# Fitting a minibinder to WhiA

The site on the probable cell division protein WhiA from Spiroplasma poses a mixed chemical problem. Nonpolar side chains from a helix and a neighbouring strand need cover, the strand's backbone offers hydrogen bonds, and charged and polar groups surround both. A 69-residue minibinder has to accommodate all three.

Target sequence, possibly one domain of the protein: MSFALNVKEEISKKSFDLASQKSFLSGFIKYNMNLKLNNNYFNFEVSSISNSIIRMVYGFLKNLYQTDIEVIIIQSNKLKKTKTFVLKIKKDAVKILTDLNIYNFETNQKNIAPNSDWSEREVRAYIAGIFIACGSVNSPETSNYHLEVQFLEEASALAFKRLLTKFYFSFRIIKRNDKYVCYIKKAILVSDFLKLIDAVNNVLEFENTRISRDITNSINRLNNIEISNQQKAIKAAEEQITMINYLIEHNFFNLLGHNTQKVALLRLENPDSSLQDLSNLLFEKENLEISKSGINHLFREIKTKYYNNLK

Starting binder: GVYFNGKEVFVNKSSPNDEGHKFVLFALDKDGDLIQANLLVGVEIVKDLTKFLFDLDPEVKQIIVKRIR

The predicted pose of the binder on its target:
């Protein structure tokens, strides 16, 4: 089972309030459905290869609309007998698609915009529905971090990007194979997106796998310099903590510059953090923009103060 | 055609594969009235659909499966 499918199935097991069930369905059905006109009546079908995803969608539709739903299971006749679970809605199709603001039957066009009245919870559920319908994410075991959502229409991709800007995502868009692909490639953004859609267990697995892969790649560079550099970084952090504690104990800490005192306290609170992590924390907590090299300079001040006052 | 209680009924086709044993599945309510009918190929699909309907649709009270081939 792929990492992407594990993420989607985790979401399918979450509890949703009624408003969130509706916004989830709006996102999922909008980008999953096949809309058909048969003998002057509309019906639509939704499908998934995941039993748990389609069972959740079934339950939401029954709970919200008490509609008749026909269940179809399609098995591939090729090498792998893959099952696809299909829900077919006939009689209430127009009513449901109108209520979910998915389709305009007067213009015969999909409604692209999300509902402006949605709470954050409803918007997060909408985004989760879209991701389950047409999203994918690479396993963190690969060297290529990537999360994407594919759309047939450019307007849909632009609307998704604009929506995610409210949550501080900078999705890029590329046209590929006649589809418009919204994507992010930074590990922190992928992890944050999984948090946004409430895939907490897969966030933990993503981060643990990423850390393990970083360690393995460092070892696989196959030279003592990289192992020695990691040991030097660990030792450097331990030495920094020792120096900071000495300056505090002997009443020299207040002689450090203001920013230097702040980074020193952050190091004590975060003994395992990288210089980049400390730079990010300093911005978050103190609204200070100090680069990795700037952080390194502040630690040199600590070291200089320590050795000048060591007795 | 597929018949239920002497009347021809619409059936949902669940598989493009025509190799293997064919079944028709009838899902019935408490009064014995037809909820849906499916034409199925393979015993595993019969099991999967039966479980899905009993788990999720409380109006389904009985499932009748007939082997056609």

All structures and binding changes here are computed predictions, not measurements. Each mutant is made from and compared with the baseline, the best design so far.

## The binder helix and the strand edge

Does p.Ile45Thr compromise recognition of the target? Ile45, in the binder's helix, rests against target Ile73, Gln75 and Lys83.

Prediction: Yes, recognition is severely compromised, and the starting design remains the baseline. No reliable complex emerges. Threonine offers less nonpolar surface, which this particular baseline may be unable to spare.

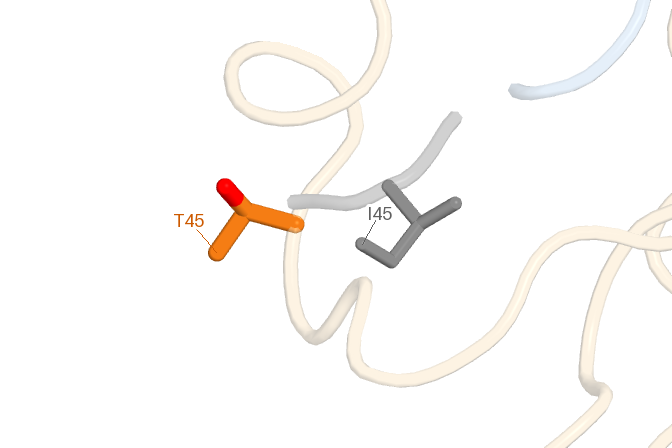
The p.Ile45Thr site, with the old binder overlaid on the new pose, shows the old side chain in gray and the new in orange, with no target residue (otherwise blue) close enough to draw. These views use one predicted model apiece and draw its polar contacts as dashes; only those that persist from model to model count as bonds in the text.

Does p.Leu56Phe bring about stronger binding than the baseline's? Leu56, at the end of the binder's helix, lies against target Arg55 and Tyr58.

Prediction: No, binding weakens greatly, so leucine stays. The mutant cannot be placed with confidence. A rigid aromatic ring may fit poorly against the target helix.

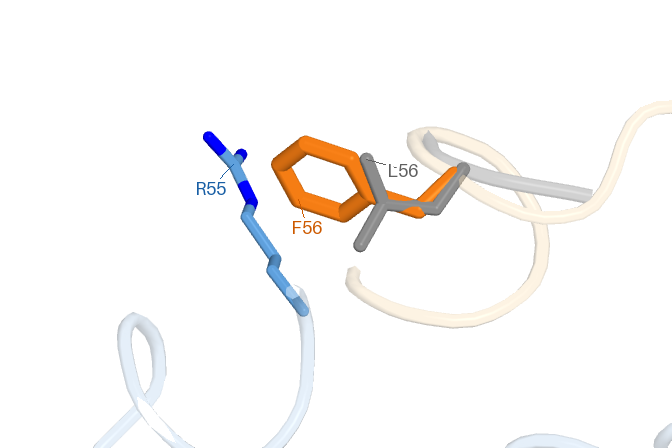
Overlay of p.Leu56Phe, with target Arg55.

Is p.Gln36Lys likely to be harmful to binding? Gln36, on the binder's second strand, hydrogen-bonds to the backbone of target Val71.

Prediction: Yes, likely very harmful, and glutamine is retained. The binding geometry becomes uncertain. Lysine's longer, charged side chain probably cannot reproduce the amide's bond to the strand edge.

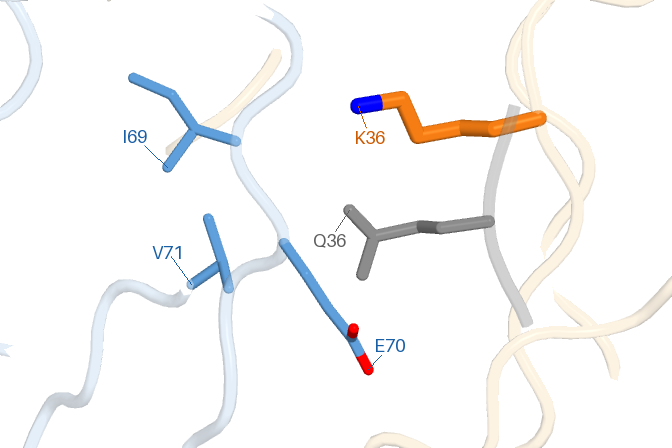
Close-up of p.Gln36Lys, with target Ile69, Glu70 and Val71.

Should p.Leu49Tyr be avoided? Leu49, midway along the binder's helix, covers target Val71 and Ile73.

Prediction: Yes, binding drops steeply, and the baseline stands. No dependable arrangement is found. Tyrosine may be too bulky, and its hydroxyl too polar, for this aliphatic patch.

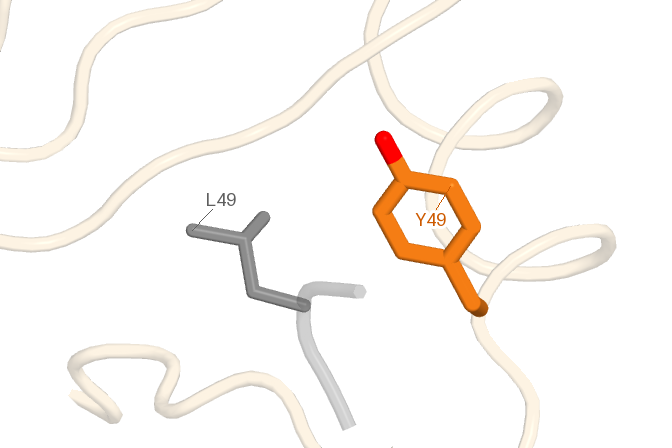
Overlay of p.Leu49Tyr, with no target residue near enough to draw.

Does p.Asp55Leu compromise recognition? Asp55 of the binder's helix lies against target Arg55 and forms a salt bridge with it.

Prediction: Yes, recognition suffers badly, so aspartate stays. The mutant's placement is unreliable. Leucine cannot pair with arginine's positive charge, which plausibly accounts for the loss.

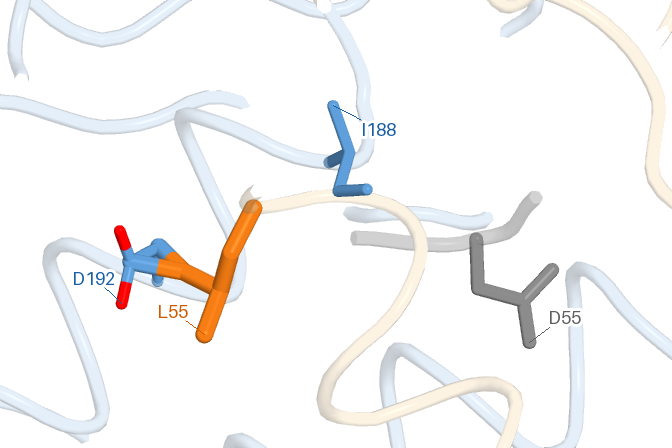
Overlay of p.Asp55Leu, with target Ile188 and Asp192.

## The binder loop and the nonpolar centre

Does p.Ser14Tyr bring about stronger binding? Ser14, in a binder loop, only grazes target Ile73, Ile74 and Gln75.

Prediction: No, binding weakens sharply, and serine is kept. There is no trustworthy complex to inspect, but a large ring may prevent the loop from settling beside the target strand.

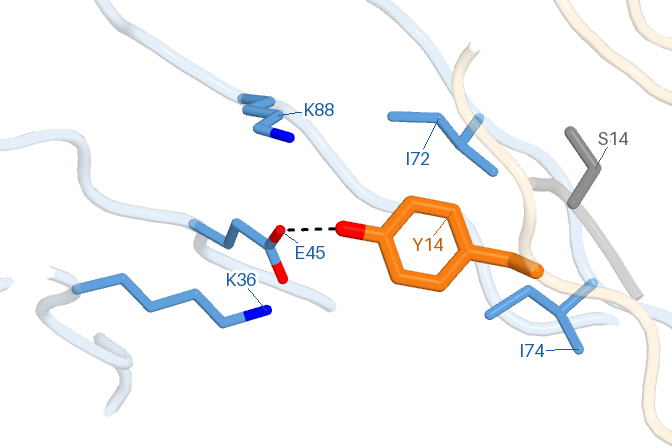
Overlay of p.Ser14Tyr, with target residues including Ile72, Ile74 and Lys88.

Is p.Lys13Ala likely to harm binding? Lys13, in the same binder loop, makes marginal contact with target Ile72.

Prediction: Yes, likely very harmful, so the baseline is unchanged. No convincing binding mode appears. Lysine's slight contact does not explain so large an effect.

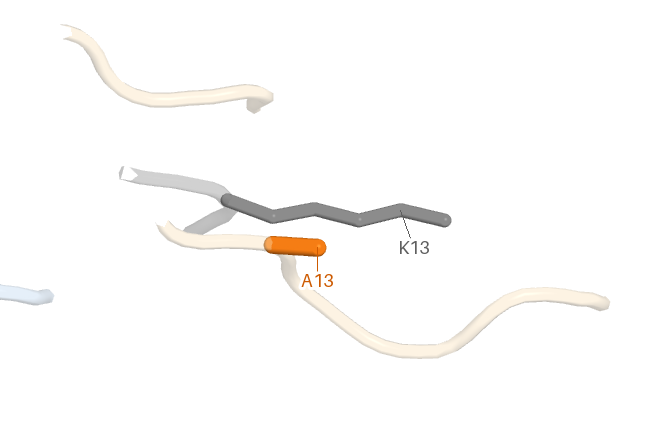
Close-up of p.Lys13Ala, with no target residue within drawing range.

Should p.Phe52Gly be avoided? From the binder's helix, Phe52 spans Ile54, Arg55 and Tyr58 on the target helix and Val71 on the target strand.

Prediction: Yes, binding drops heavily, and phenylalanine remains. The complex is poorly defined. Glycine probably leaves a hollow at the centre of the interface, and it may also loosen the binder's helix.

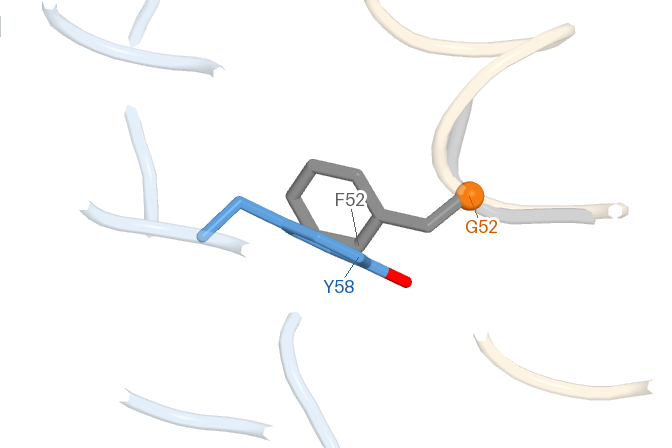
Overlay of p.Phe52Gly, with target Tyr58.

Does p.Leu53Val compromise recognition? Leu53 of the binder's helix leans on target Val71.

Prediction: Yes, recognition is greatly compromised, and the mutation is dropped. The binder's position is uncertain. Valine is still nonpolar, but it may be too short here, and its branching near the backbone suits helices less well.

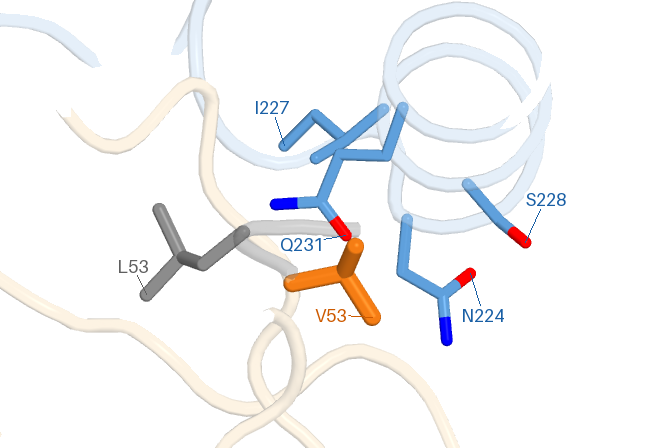
Overlay of p.Leu53Val, with target Asn224, Ile227, Ser228 and Gln231.

Does p.Pro16Val bring about stronger binding than the baseline's? Pro16, in the binder loop, just brushes target Gln75.

Prediction: No; binding roughly matches the baseline, which stays in place. Valine brushes target Asn77 instead, suggesting that neither side chain contributes much.

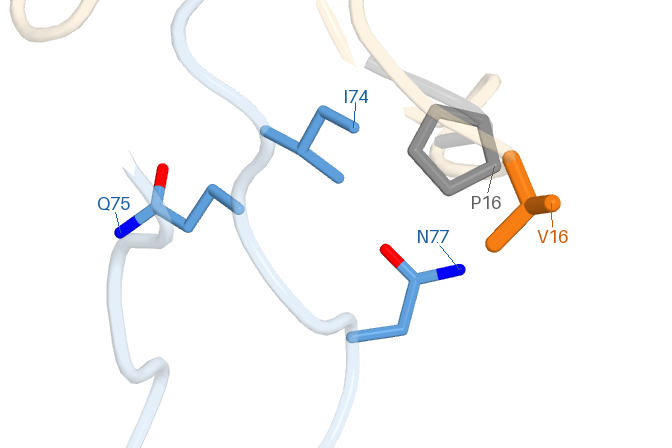
Close-up of p.Pro16Val, with target Ile74, Gln75 and Asn77.

Is p.Leu56Met likely to be harmful to binding? Binder Leu56 presents a branched side chain to target Arg55 and Tyr58.

Prediction: No, likely highly beneficial, and this mutant becomes the baseline. Methionine keeps both partners, while binder Val41 gains contact with target Gln75. A flexible, unbranched chain may follow the target helix better than leucine or phenylalanine, letting the whole binder seat more closely.

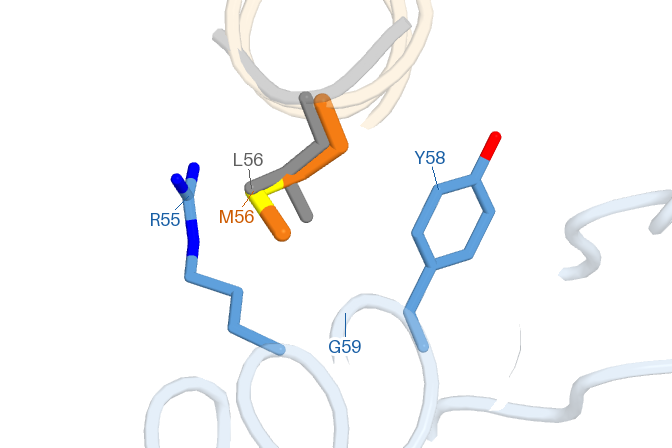
Close-up of p.Leu56Met, with target Arg55, Tyr58 and Gly59.

## The polar rim

Should p.Ile35Lys be avoided? Ile35, on the binder's second strand, scarcely reaches target Glu70.

Prediction: No, it boosts binding and joins Met56 in the baseline. Lysine lightly touches target Asp68 and Glu70. No salt bridge is modelled, so the benefit may come from looser attraction to this acidic patch.

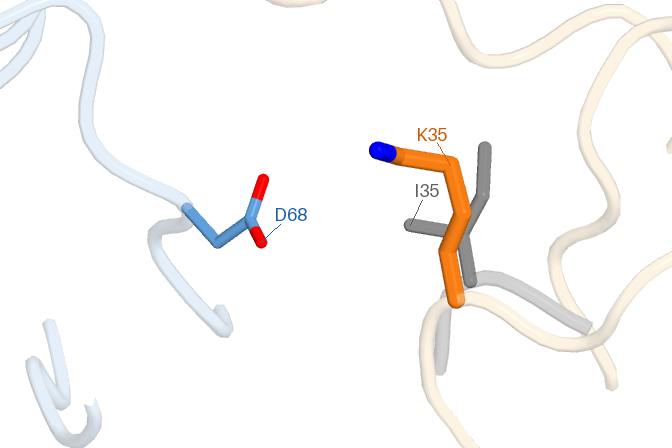
Close-up of p.Ile35Lys, with target Asp68.

Does p.Gly20Asp compromise recognition? Gly20 sits in a binder loop without any lasting target contact.

Prediction: No, recognition improves, and the mutation is carried forward with Lys35 and Met56. Aspartate rests against target Asn77 and hydrogen-bonds to it. Its carboxylate is a good acceptor for an amide and probably tethers the two loops.

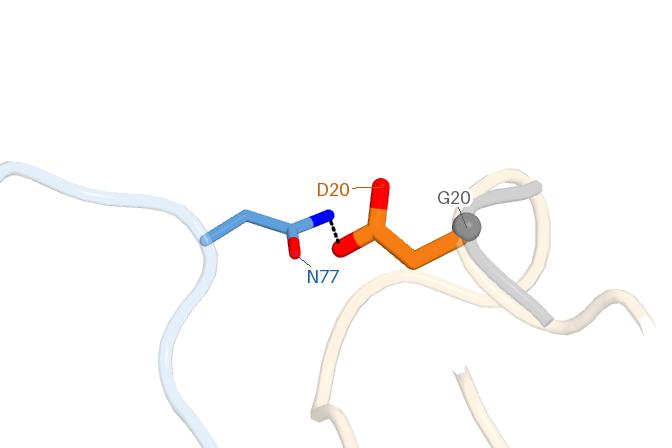
Close-up of p.Gly20Asp, with target Asn77.

## The flank and ends of the binder helix

Does p.Lys51Trp bring about stronger binding? Lys51 of the binder's helix makes only glancing contact with target Arg55.

Prediction: No, binding weakens drastically, so lysine stays. No credible complex results, and the old contact does not explain why. Tryptophan's bulk might disturb the packing around target Arg55.

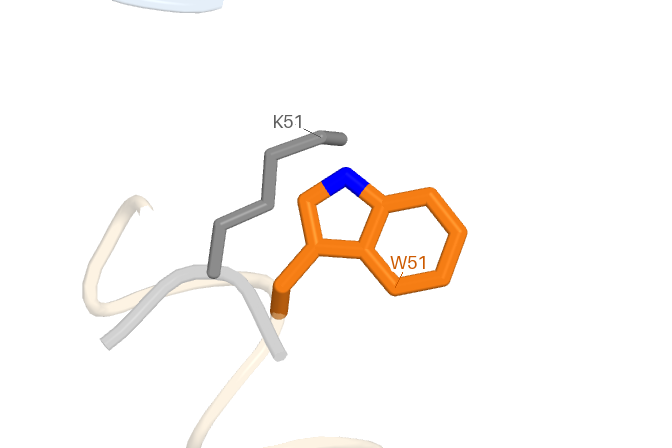
Overlay of p.Lys51Trp, with no target residue close enough to show.

Is p.Ile45Thr likely to be harmful in the present baseline? Binder Ile45 still meets target Ile73, Gln75 and Lys83.

Prediction: No, likely about neutral, and the baseline keeps isoleucine. Threonine retains contact with target Ile73 and hydrogen-bonds to Gln75. Binder Ser14 gains a hydrogen bond to the target Ile73 backbone, while binder Asp20 loses its bond to target Asn77. The intervening mutations may let this interface absorb a change that the starting design cannot.

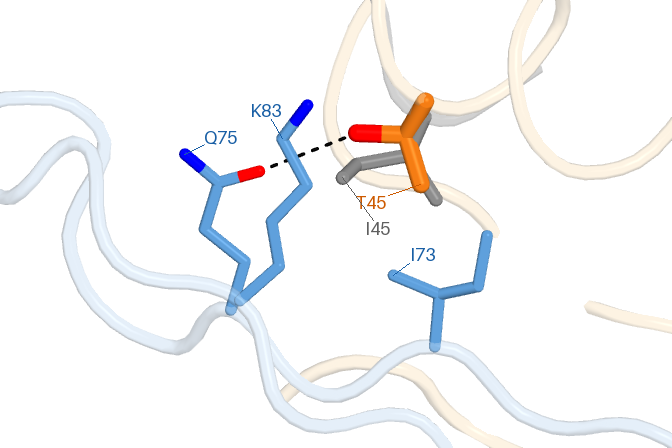
Close-up of p.Ile45Thr, with target Ile73, Gln75 and Lys83.

Should p.Glu44Lys be avoided? Glu44, early in the binder's helix, lies alongside target Lys83 in a salt bridge.

Prediction: Yes, binding drops, and glutamate is retained. The new lysine makes no persistent target contact. Reversing the charge removes the salt bridge and probably adds repulsion.

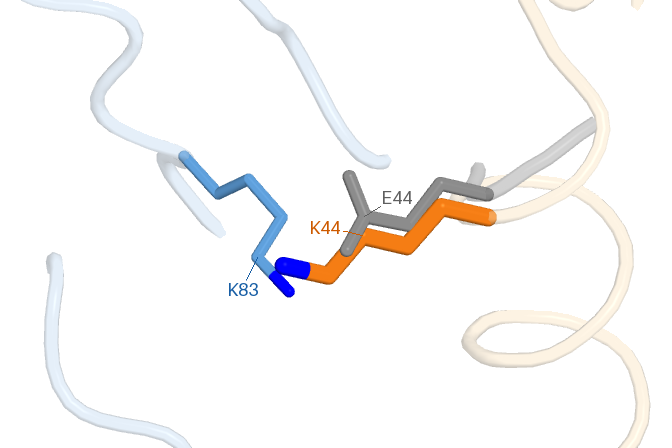
Close-up of p.Glu44Lys, with target Lys83.

Does p.Met56Val compromise recognition? Binder Met56 lies across target Arg55 and Tyr58.

Prediction: Yes, recognition is compromised, so methionine stays. Valine touches the same partners, but binder Phe52 exchanges target Tyr58 for Phe85, and binder Asp20 loses its hydrogen bond to target Asn77. The short, branched chain may shift the binder's seating, consistent with a preference for reach and flexibility here.

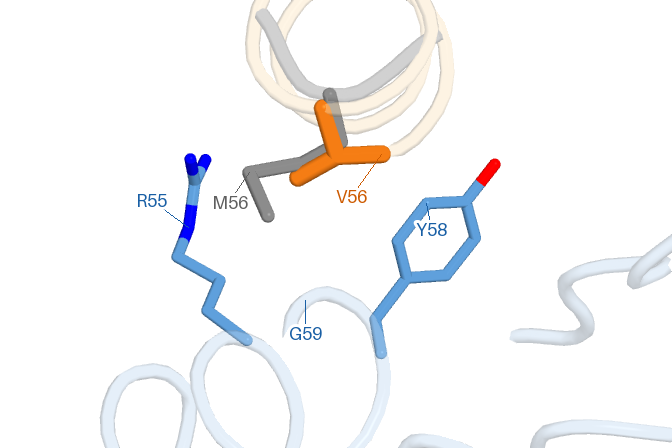
Close-up of p.Met56Val, with target Arg55, Tyr58 and Gly59.

## The whole interface

The best design overall is p.Gly20Asp/p.Ile35Lys/p.Leu56Met. Its interface is confidently modelled, and it is predicted to bind far better than the starting design.

Final binder: GVYFNGKEVFVNKSSPNDEDHKFVLFALDKDGDLKQANLLVGVEIVKDLTKFLFDMDPEVKQIIVKRIR

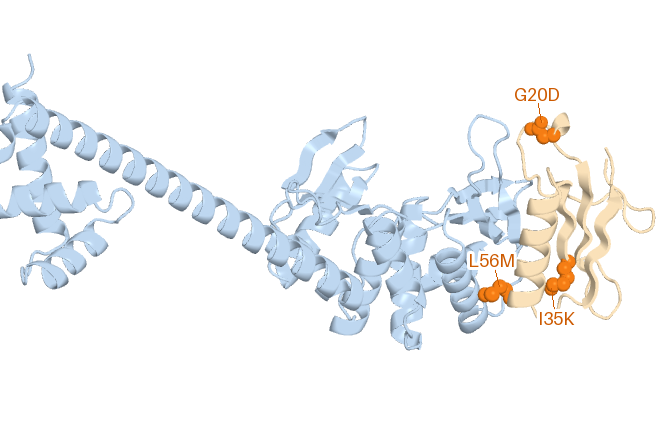
The final complex, with the target in pale blue, the binder in pale orange and the side chains that differ from the start as orange spheres.

The predictions favor a nonpolar helix face over target Tyr58, Val71 and Ile73, with aromatic Phe52 at its centre, leucines at binder positions 49 and 53, and flexible methionine at 56. Isoleucine is the safer choice at 45, where tolerance of threonine depends on the rest of the binder.

Around that face, they favor matched polar groups. The amides of binder Gln36 and Asn38 bond to the target Val71 backbone, and binder Asn12 bonds to target Glu70 and Lys88. Acidic binder residues Glu44 and Asp48 pair with target Lys83, as Asp55 does with target Arg55. Of these, Asn12, Asn38 and Asp48 are supported by modelled contacts alone. Binder Asp20 suits target Asn77, and binder Lys35 suits the acidic rim.

The predictions argue against shrinking binder residues 52 or 53, placing aromatic rings at 14, 49, 51 or 56, or using a branched chain at 56. They also discourage giving up the amide at 36, the acids at 44 and 55, or the lysine at 13, however slight its contact appears.